Biochemist: This site mixes exposed backbone and nonpolar side chains with lysines, an arginine and aspartates. How does a binder cover the greasy parts while satisfying the polar groups beside them? The target is a ParB/Sulfiredoxin domain-containing protein from the Rhizobium/Agrobacterium group.

Its sequence is: MTTLLGLTYISNEKVPLADLDDYVTVQVPSAGFDQHLGNYAPWFWSIDRRGGGGVDFKQGKYDYWVRRIGSNQPIGFPVLSPTSKEEGWISVMDGRHRIMAIVDSGRQAFAARLPRLLLGTAQMTIPGLEIFDL

The starting minibinder, of 94 residues, is: GLVSITAFPVKLDGKPAELFVTIFPDKKSKDGDYLVRFLVGDGDDDDNDVWVPLLAKDKNFDSIKEVILEFVEYKGNVTVEDEDIDRAVKFLLR

Predicted starting complex, target first:
Amino acid sequence: MTTLLGLTYISNEKVPLADLDDYVTVQVPSAGFDQHLGNYAPWFWSIDRRGGGGVDFKQGKYDYWVRRIGSNQPIGFPVLSPTSKEEGWISVMDGRHRIMAIVDSGRQAFAARLPRLLLGTAQMTIPGLEIFDL
Amino acid sequence: GLVSITAFPVKLDGKPAELFVTIFPDKKSKDGDYLVRFLVGDGDDDDNDVWVPLLAKDKNFDSIKEVILEFVEYKGNVTVEDEDIDRAVKFLLR
Repeated sequence: MTTLLGLTYISNEKVPLADLDDYVTVQVPSAGFDQHLGNYAPWFWSIDRRGGGGVDFKQGKYDYWVRRIGSNQPIGFPVLSPTSKEEGWISVMDGRHRIMAIVDSGRQAFAARLPRLLLGTAQMTIPGLEIFDL
Repeated sequence: GLVSITAFPVKLDGKPAELFVTIFPDKKSKDGDYLVRFLVGDGDDDDNDVWVPLLAKDKNFDSIKEVILEFVEYKGNVTVEDEDIDRAVKFLLR
């Protein structure tokens, strides 16, 4: 359980407890993440990302997370992943809509689970990403 | 722990999506076998994982590619370019 900028983060079912040693918890600057997506993965973070209308955007999911965040409910950590499509690209395995809702709330960072083996790469390609410790 | 993980673009019901492939050791195997987890979707909560075994001797390009192709066929609503599969398998074996 982790608290960052007024949000409480809890374990995500996509990262079972038995696998948690393979992941680190990171603090991800919202601006750095948005810059990263603009550089590497713009197709699923479409033009209307902020208002919700991209090709892979689902308004109902976004609205759910806006309400959950606005009512200060615990949220499952977003889970990040590498891709083979582009060297250095970091994608979102789970939690794209909740990340969008957190960023749109004006919060300057979010917490996520990141495969430990990718920490170096992620720190190089997402400005300001750090281990969110302990 | 986690052996390797990657994602690559696919079409799910004709729409852009990603296929996430993760290789884990099978902790119950005395032969060093693996488990492969597949997840396909738009990066959100409503997709279910599919787990398949991978024998230790089969951690190679051709066998992993066949496991991915079998998953794609099983789903029935996923399409993917062969070049993207090849790149993903190479990535998983790095």

Structural biologist: We can compare each variant with the working design, meaning the best one so far. All structures and binding effects here are computed, and none has been checked by experiment.

Biochemist: Take I5L. In the binder's first strand, Ile5 rests against the target's Pro82 and Pro115.

Structural biologist: The change is predicted to be harmless, with no advantage, so Ile5 stays. Leucine keeps target Pro82 and trades Pro115 for Ser81, suggesting some latitude in aliphatic shape.

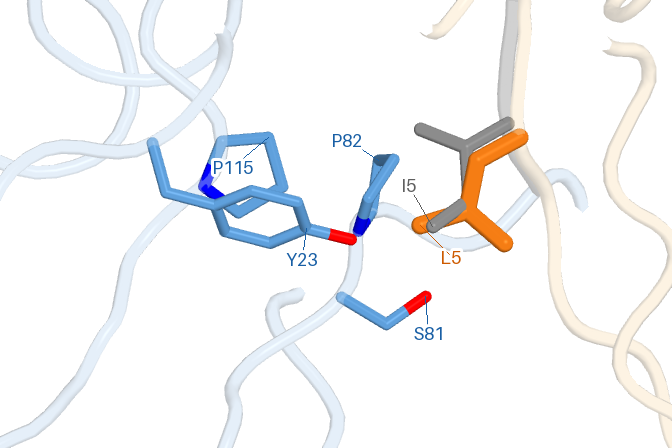
I5L near target Ser81, Pro82 and Pro115, with the old side chain gray, the new one orange and target residues blue. Here and below, any dashes link polar atoms that lie close in one sampled model; the description keeps to bonds found in a majority of the models.

Biochemist: What about G43Q/D44Q/D45S? In this binder loop, Gly43 bonds backbone to backbone with target Gly95. Asp44 meets target Lys61 and His97, and Asp45 pairs with Arg98 while its backbone bonds to Lys14 and Asp94.

Structural biologist: The modelled interface deteriorates. The glutamines only graze the target, and Ser45 finds no steady partner. Losing the polar network probably outweighs any relief of repulsion from target Asp94, though the changes cannot be judged separately.

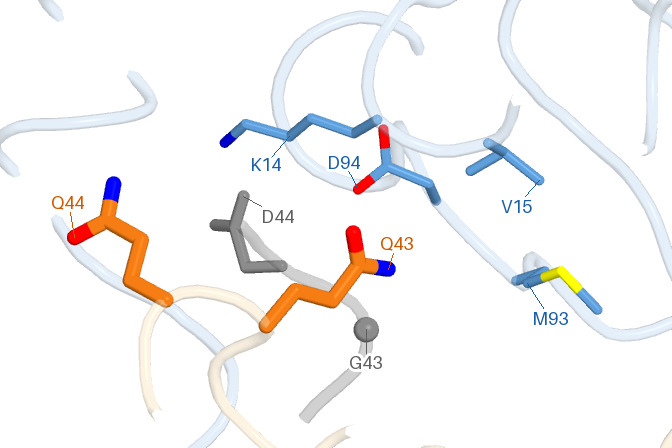
G43Q and D44Q near target Lys14, Met93 and Asp94, with the old binder laid onto the new pose.

Biochemist: And A7L? Binder Ala7 lies against target Thr83 and makes backbone hydrogen bonds with Pro82 and Ser84.

Structural biologist: That is expected to be a far weaker binder. No reliable pose emerges, so I can only infer that backbone pairing this close leaves too little room for leucine.

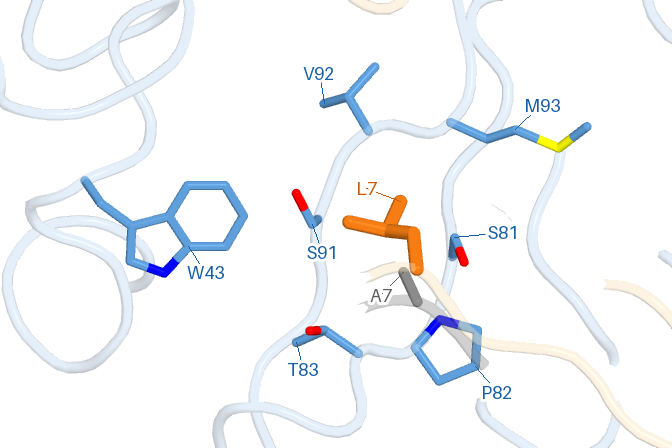
A7L among target Pro82, Thr83 and Ser91.

Biochemist: In F24Y/L39Q, binder Phe24 starts against target Asp19, and binder Leu39 against Lys14 and Met93. How does that fare?

Structural biologist: It is favored by the calculation and becomes the working design. Tyr24 contacts target Leu17, and Gln39 hydrogen-bonds to the Met93 backbone, although binder Arg37 loses its bond to Lys14. Either new contact could contribute.

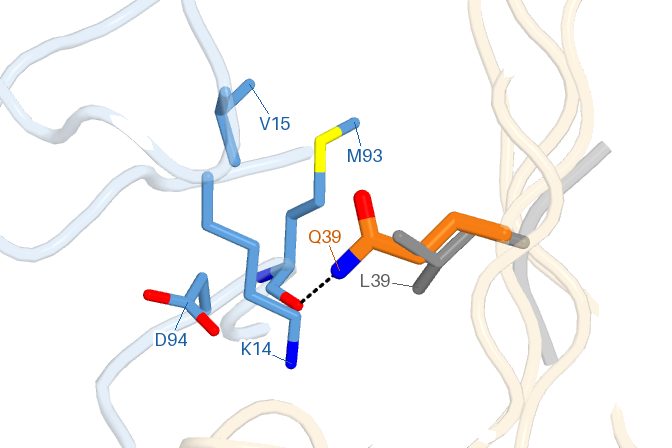
L39Q beside target Lys14 and Met93.

Biochemist: Next is F20L/D44W. Binder Phe20 covers target Ser81, Val92 and Met93, while Asp44 now hydrogen-bonds to target Trp65 and the His97 backbone.

Structural biologist: This is a much poorer predicted binder, with no dependable placement on the target. Leucine may underfill the phenylalanine's space, tryptophan may disrupt the polar loop, or both.

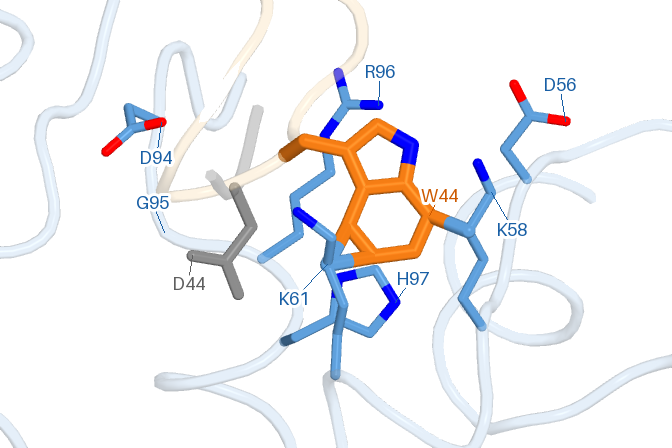
D44W near target Lys58, Lys61 and His97.

Biochemist: What does A7R do? Binder Ala7 still pairs with the backbone of target Pro82 and Ser84, alongside Thr83.

Structural biologist: It is predicted to be very harmful, and the binder has no convincing pose. Arginine and leucine differ chemically but are both much larger than alanine, which points to crowding.

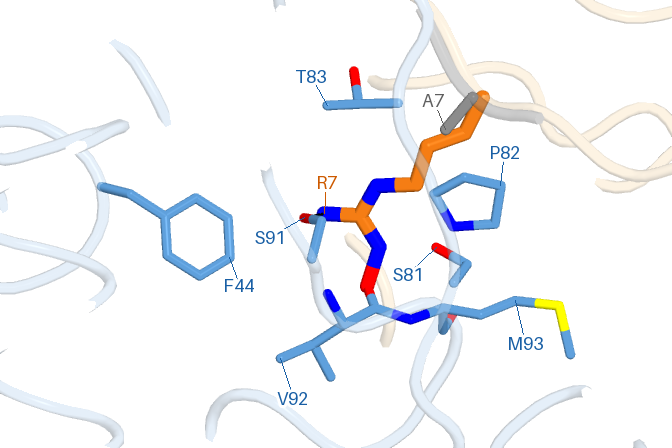
A7R among target Pro82, Thr83 and Val92.

Biochemist: Consider R37N/A88L. Binder Arg37, in the third strand, skims target Lys14, Val15, Leu17 and Met93. Ala88, in the binder's second helix, hardly reaches target Ser84.

Structural biologist: The calculation disfavors the pair. Asn37 only brushes Met93, Leu88 gains no real packing, and binder Asp42 loses its salt bridge to target Lys58. Shorter reach at position 37 or extra bulk at 88 could be responsible.

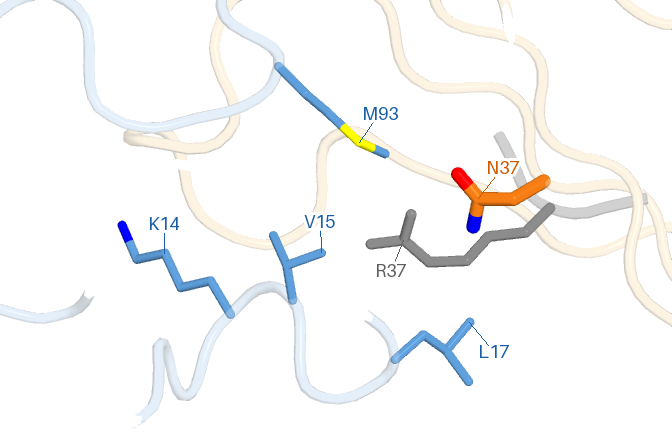
R37N near target Lys14, Leu17 and Met93.

Biochemist: And E18D/A88G? Glu18, in the binder's second strand, hydrogen-bonds to target Ser91 and forms a salt bridge with Arg96. Binder Ala88 remains at the fringe of Ser84.

Structural biologist: A weaker binder is expected. Asp18 keeps Ser91 but loses Arg96, plausibly because it is a methylene shorter. Gly88 stays marginal, though glycine might also destabilize its helix.

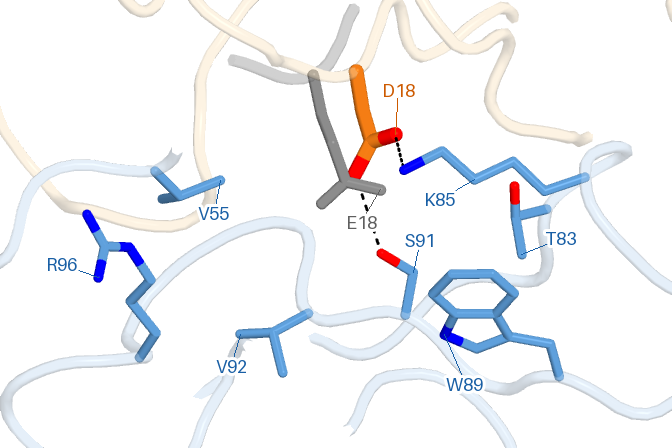
E18D with target Trp89, Ser91 and Arg96.

Biochemist: What happens with Q39V/G43E? Binder Gln39 and Gly43 bond to the target backbone at Met93 and Gly95, respectively.

Structural biologist: The modelled interface deteriorates, and those bonds disappear. Val39 scarcely meets Met93. Glu43 contacts target Lys14 and pairs with Lys61, but also approaches Asp94, so repulsion or the loss of glycine's flexibility may offset that attraction.

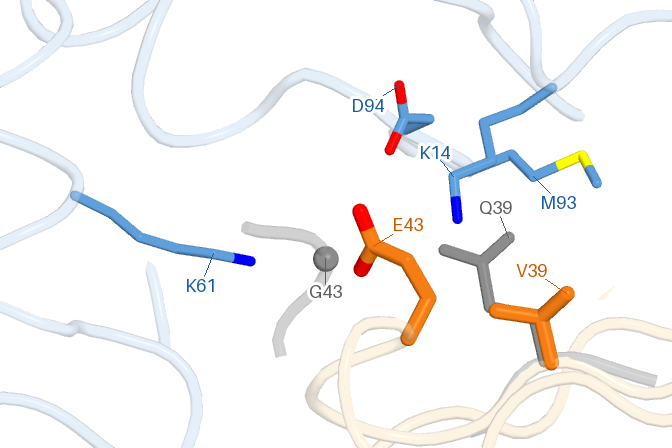
Q39V/G43E near target Lys61, Met93 and Asp94, with the old binder laid onto the new pose.

Biochemist: How about G1L/F20Y? The binder's terminal Gly1 grazes target Asp22, and Phe20 sits on target Ser81, Val92 and Met93.

Structural biologist: It is a poorer predicted binder. Leu1 remains peripheral. Tyr20 keeps Ser81 and Met93 and hydrogen-bonds to the Val92 backbone, while binder Gln39 loses its bond to Met93. Burying a hydroxyl may cost more than its bond repays, but its effect is not isolated.

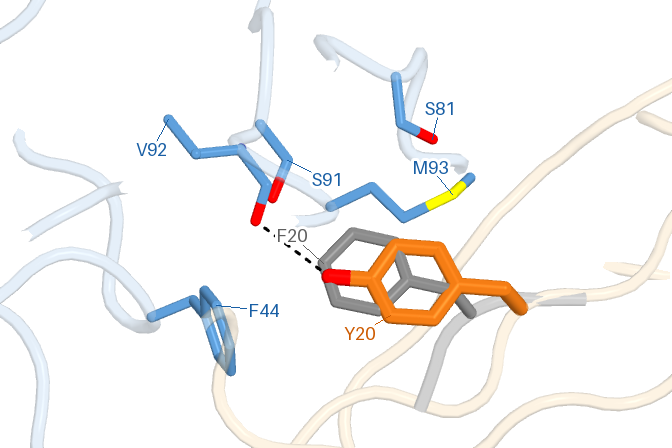
F20Y against target Ser81, Val92 and Met93.

Biochemist: Then Y24W/D46Q? Binder Tyr24 leans on target Leu17, and binder Asp46 lightly touches Lys14 and Lys61.

Structural biologist: Together they are predicted to be harmful. Trp24 spreads across target Leu17, Leu20, Asp22 and Tyr23, while Gln46 just brushes Lys14. The cost may lie in the loop, which loses negative charge near the lysines as binder Asp42 approaches the like-charged target Asp56.

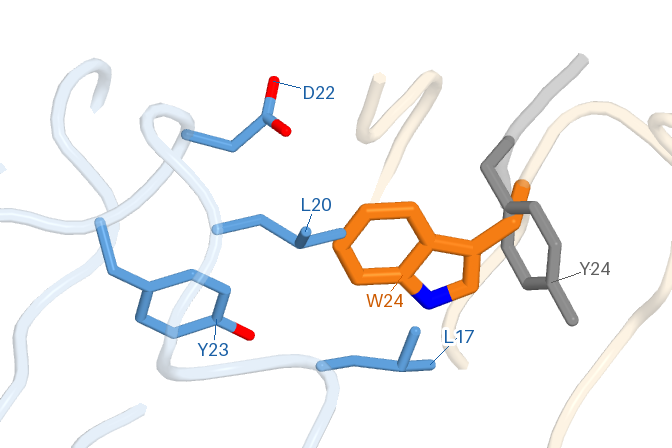
Y24W with target Leu17, Leu20, Asp22 and Tyr23.

Biochemist: What about A17T? Ala17, in the binder's second strand, makes only glancing contact with target Val55.

Structural biologist: The modelled interface improves, and Thr17 joins the working design. It merely grazes target Arg96 here, so the contacts do not explain the gain. Threonine's preference for strands is one possibility.

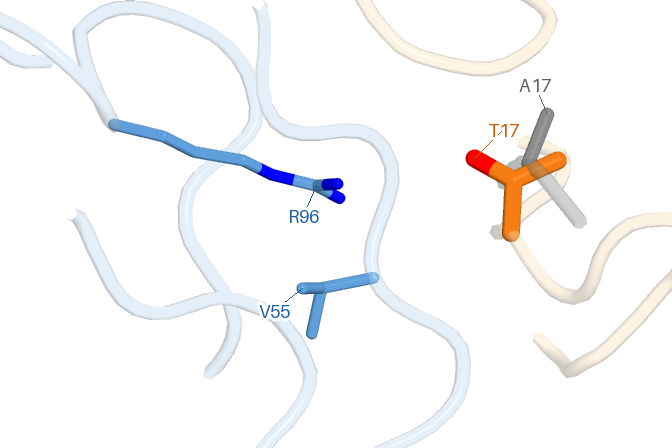
A17T near target Val55 and Arg96.

Biochemist: And I5P? Binder Ile5 now lies against target Pro82 and Met93.

Structural biologist: That is disfavored by the calculation. Pro5 keeps those partners, but binder Leu2 loses its hold on target Asp22 and Tyr23. Proline's constrained backbone may redirect the start of the chain.

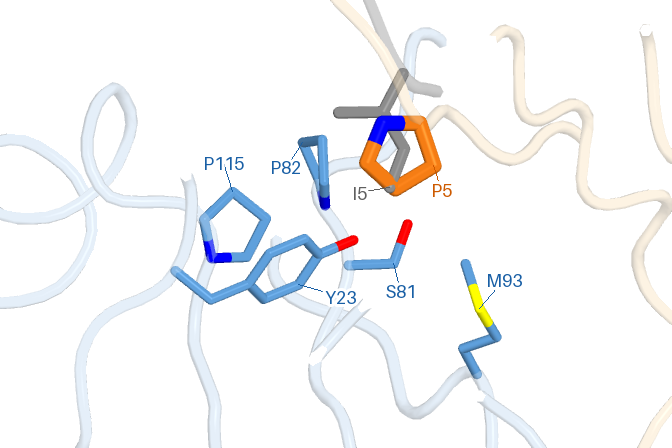
I5P near target Tyr23, Pro82 and Met93.

Biochemist: Y24F/Q39L/R87K restores two starting residues and alters the second helix. Binder Tyr24 touches target Leu17, Gln39 bonds to target Met93, and Arg87 lies against target Ser84 and Lys85. What follows?

Structural biologist: A stronger binder is expected, and all three changes are carried forward. Phe24 keeps Leu17, Leu39 rests on Met93, and Lys87 makes little contact, while binder Asp84 now meets Lys85. Reduced repulsion between position 87 and Lys85 is a plausible reason, especially since the opposite changes at 24 and 39 are favored earlier. Still, R87K never appears alone.

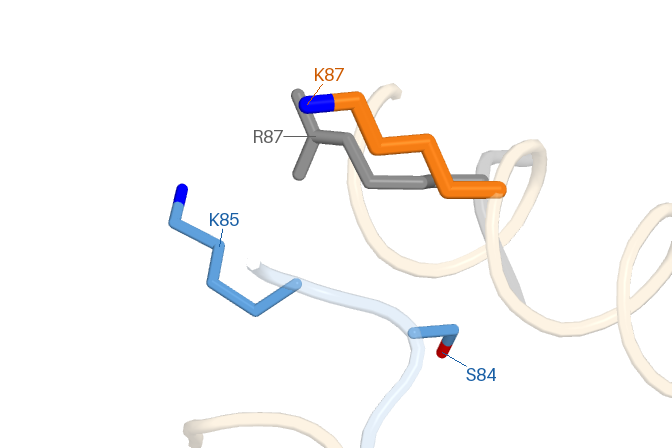
R87K beside target Ser84 and Lys85.

Biochemist: How does A7Y/E18H compare? Binder Ala7 retains its backbone pairing with target Pro82 and Ser84. Binder Glu18 contacts target Trp43 and Trp89, as well as Ser91 and Arg96.

Structural biologist: It is strongly disfavored by the calculation, with no trustworthy pose. Tyrosine fits the suspected crowding at position 7, and histidine removes the charge that complements Arg96. Either could be enough.

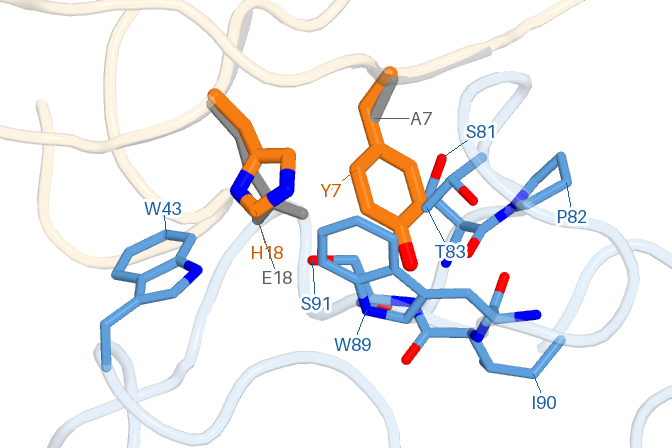
A7Y/E18H near target Trp43, Thr83, Trp89 and Ser91, with the variant laid onto the earlier design's pose.

Biochemist: What of D44E? In the working design, Asp44 forms salt bridges with target Lys58 and Lys61.

Structural biologist: The result is a poorer predicted binder. Glu44 pairs only with Lys61, which suggests that placement of the carboxylate matters as well as charge.

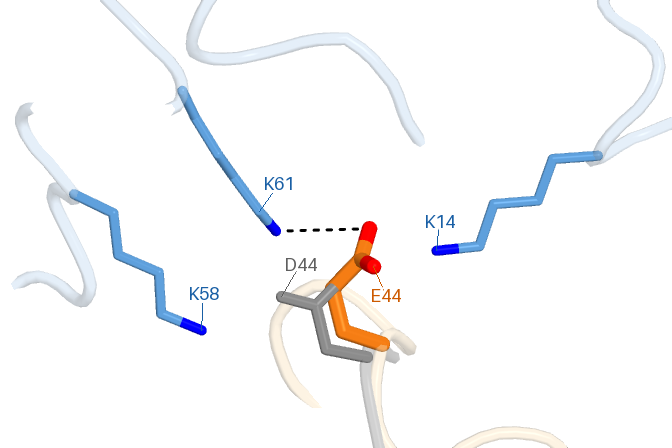
D44E with target Lys14, Lys58 and Lys61.

Biochemist: And D44I, replacing that same aspartate between target Lys58 and Lys61?

Structural biologist: It is predicted to be harmful. Ile44 makes only faint contact with Lys61, and the likely cost is that a hydrocarbon cannot replace the salt bridges.

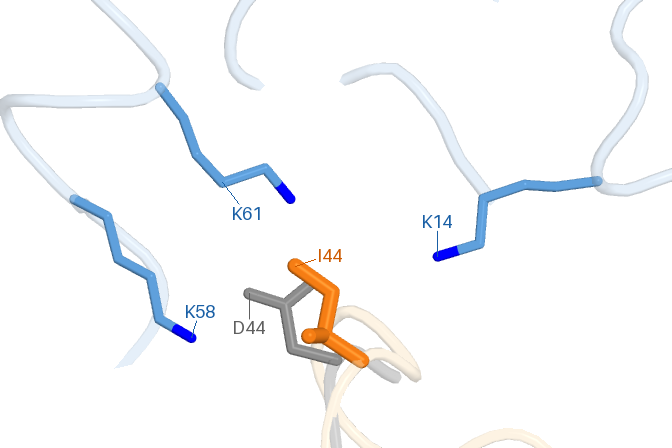
D44I with target Lys14, Lys58 and Lys61.

Biochemist: Which design comes out best overall?

Structural biologist: The one carrying A17T/R87K relative to the start, with Phe24 and Leu39 restored. It is a far better predicted binder than the starting design, and its interface is modelled with confidence. In this complex, binder Thr17 touches target Val55 and hydrogen-bonds to Asp56, and binder Asp84 forms a salt bridge with target Lys85.

Its sequence is: GLVSITAFPVKLDGKPTELFVTIFPDKKSKDGDYLVRFLVGDGDDDDNDVWVPLLAKDKNFDSIKEVILEFVEYKGNVTVEDEDIDKAVKFLLR

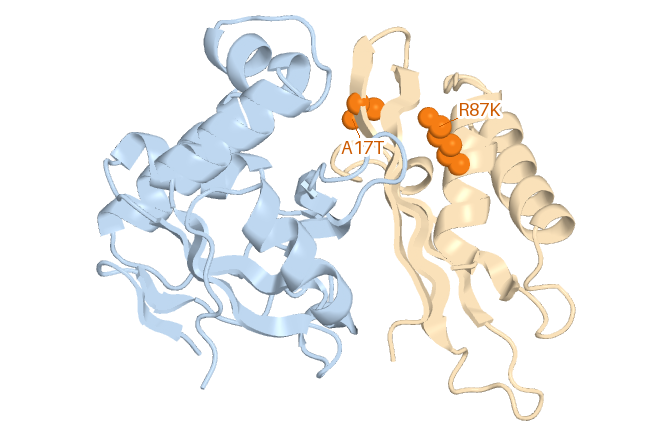
The whole final complex, with the target pale blue, the binder pale orange and the side chains changed by A17T/R87K as orange spheres.

Biochemist: So what does this target want from a binder?

Structural biologist: The predictions favor a strand paired with the target backbone at Pro82 and Ser84, with a small alanine at binder position 7 and isoleucine or leucine at 5. On the second strand, they favor Phe20 over target Val92 and Met93, Glu18 reaching target Ser91 and Arg96, and threonine at 17. Binder Phe24 and Leu39 cover target Leu17 and Met93, although tyrosine and glutamine together are also accommodated, and binder Arg37 reaches the target's Lys14 backbone.

Around that center, the predictions favor complementary charge: binder Asp42 and Asp44 facing target Lys58 and Lys61, and binder Asp84 facing target Lys85, probably helped by lysine in place of arginine at 87. They argue most strongly against bulk at position 7, and also against proline at 5 and a longer or nonpolar residue at 44. With less certainty, because those changes come in combinations, they discourage replacing the binder's Glu18, Phe20 or Gly43, or stripping acidic residues from its loop.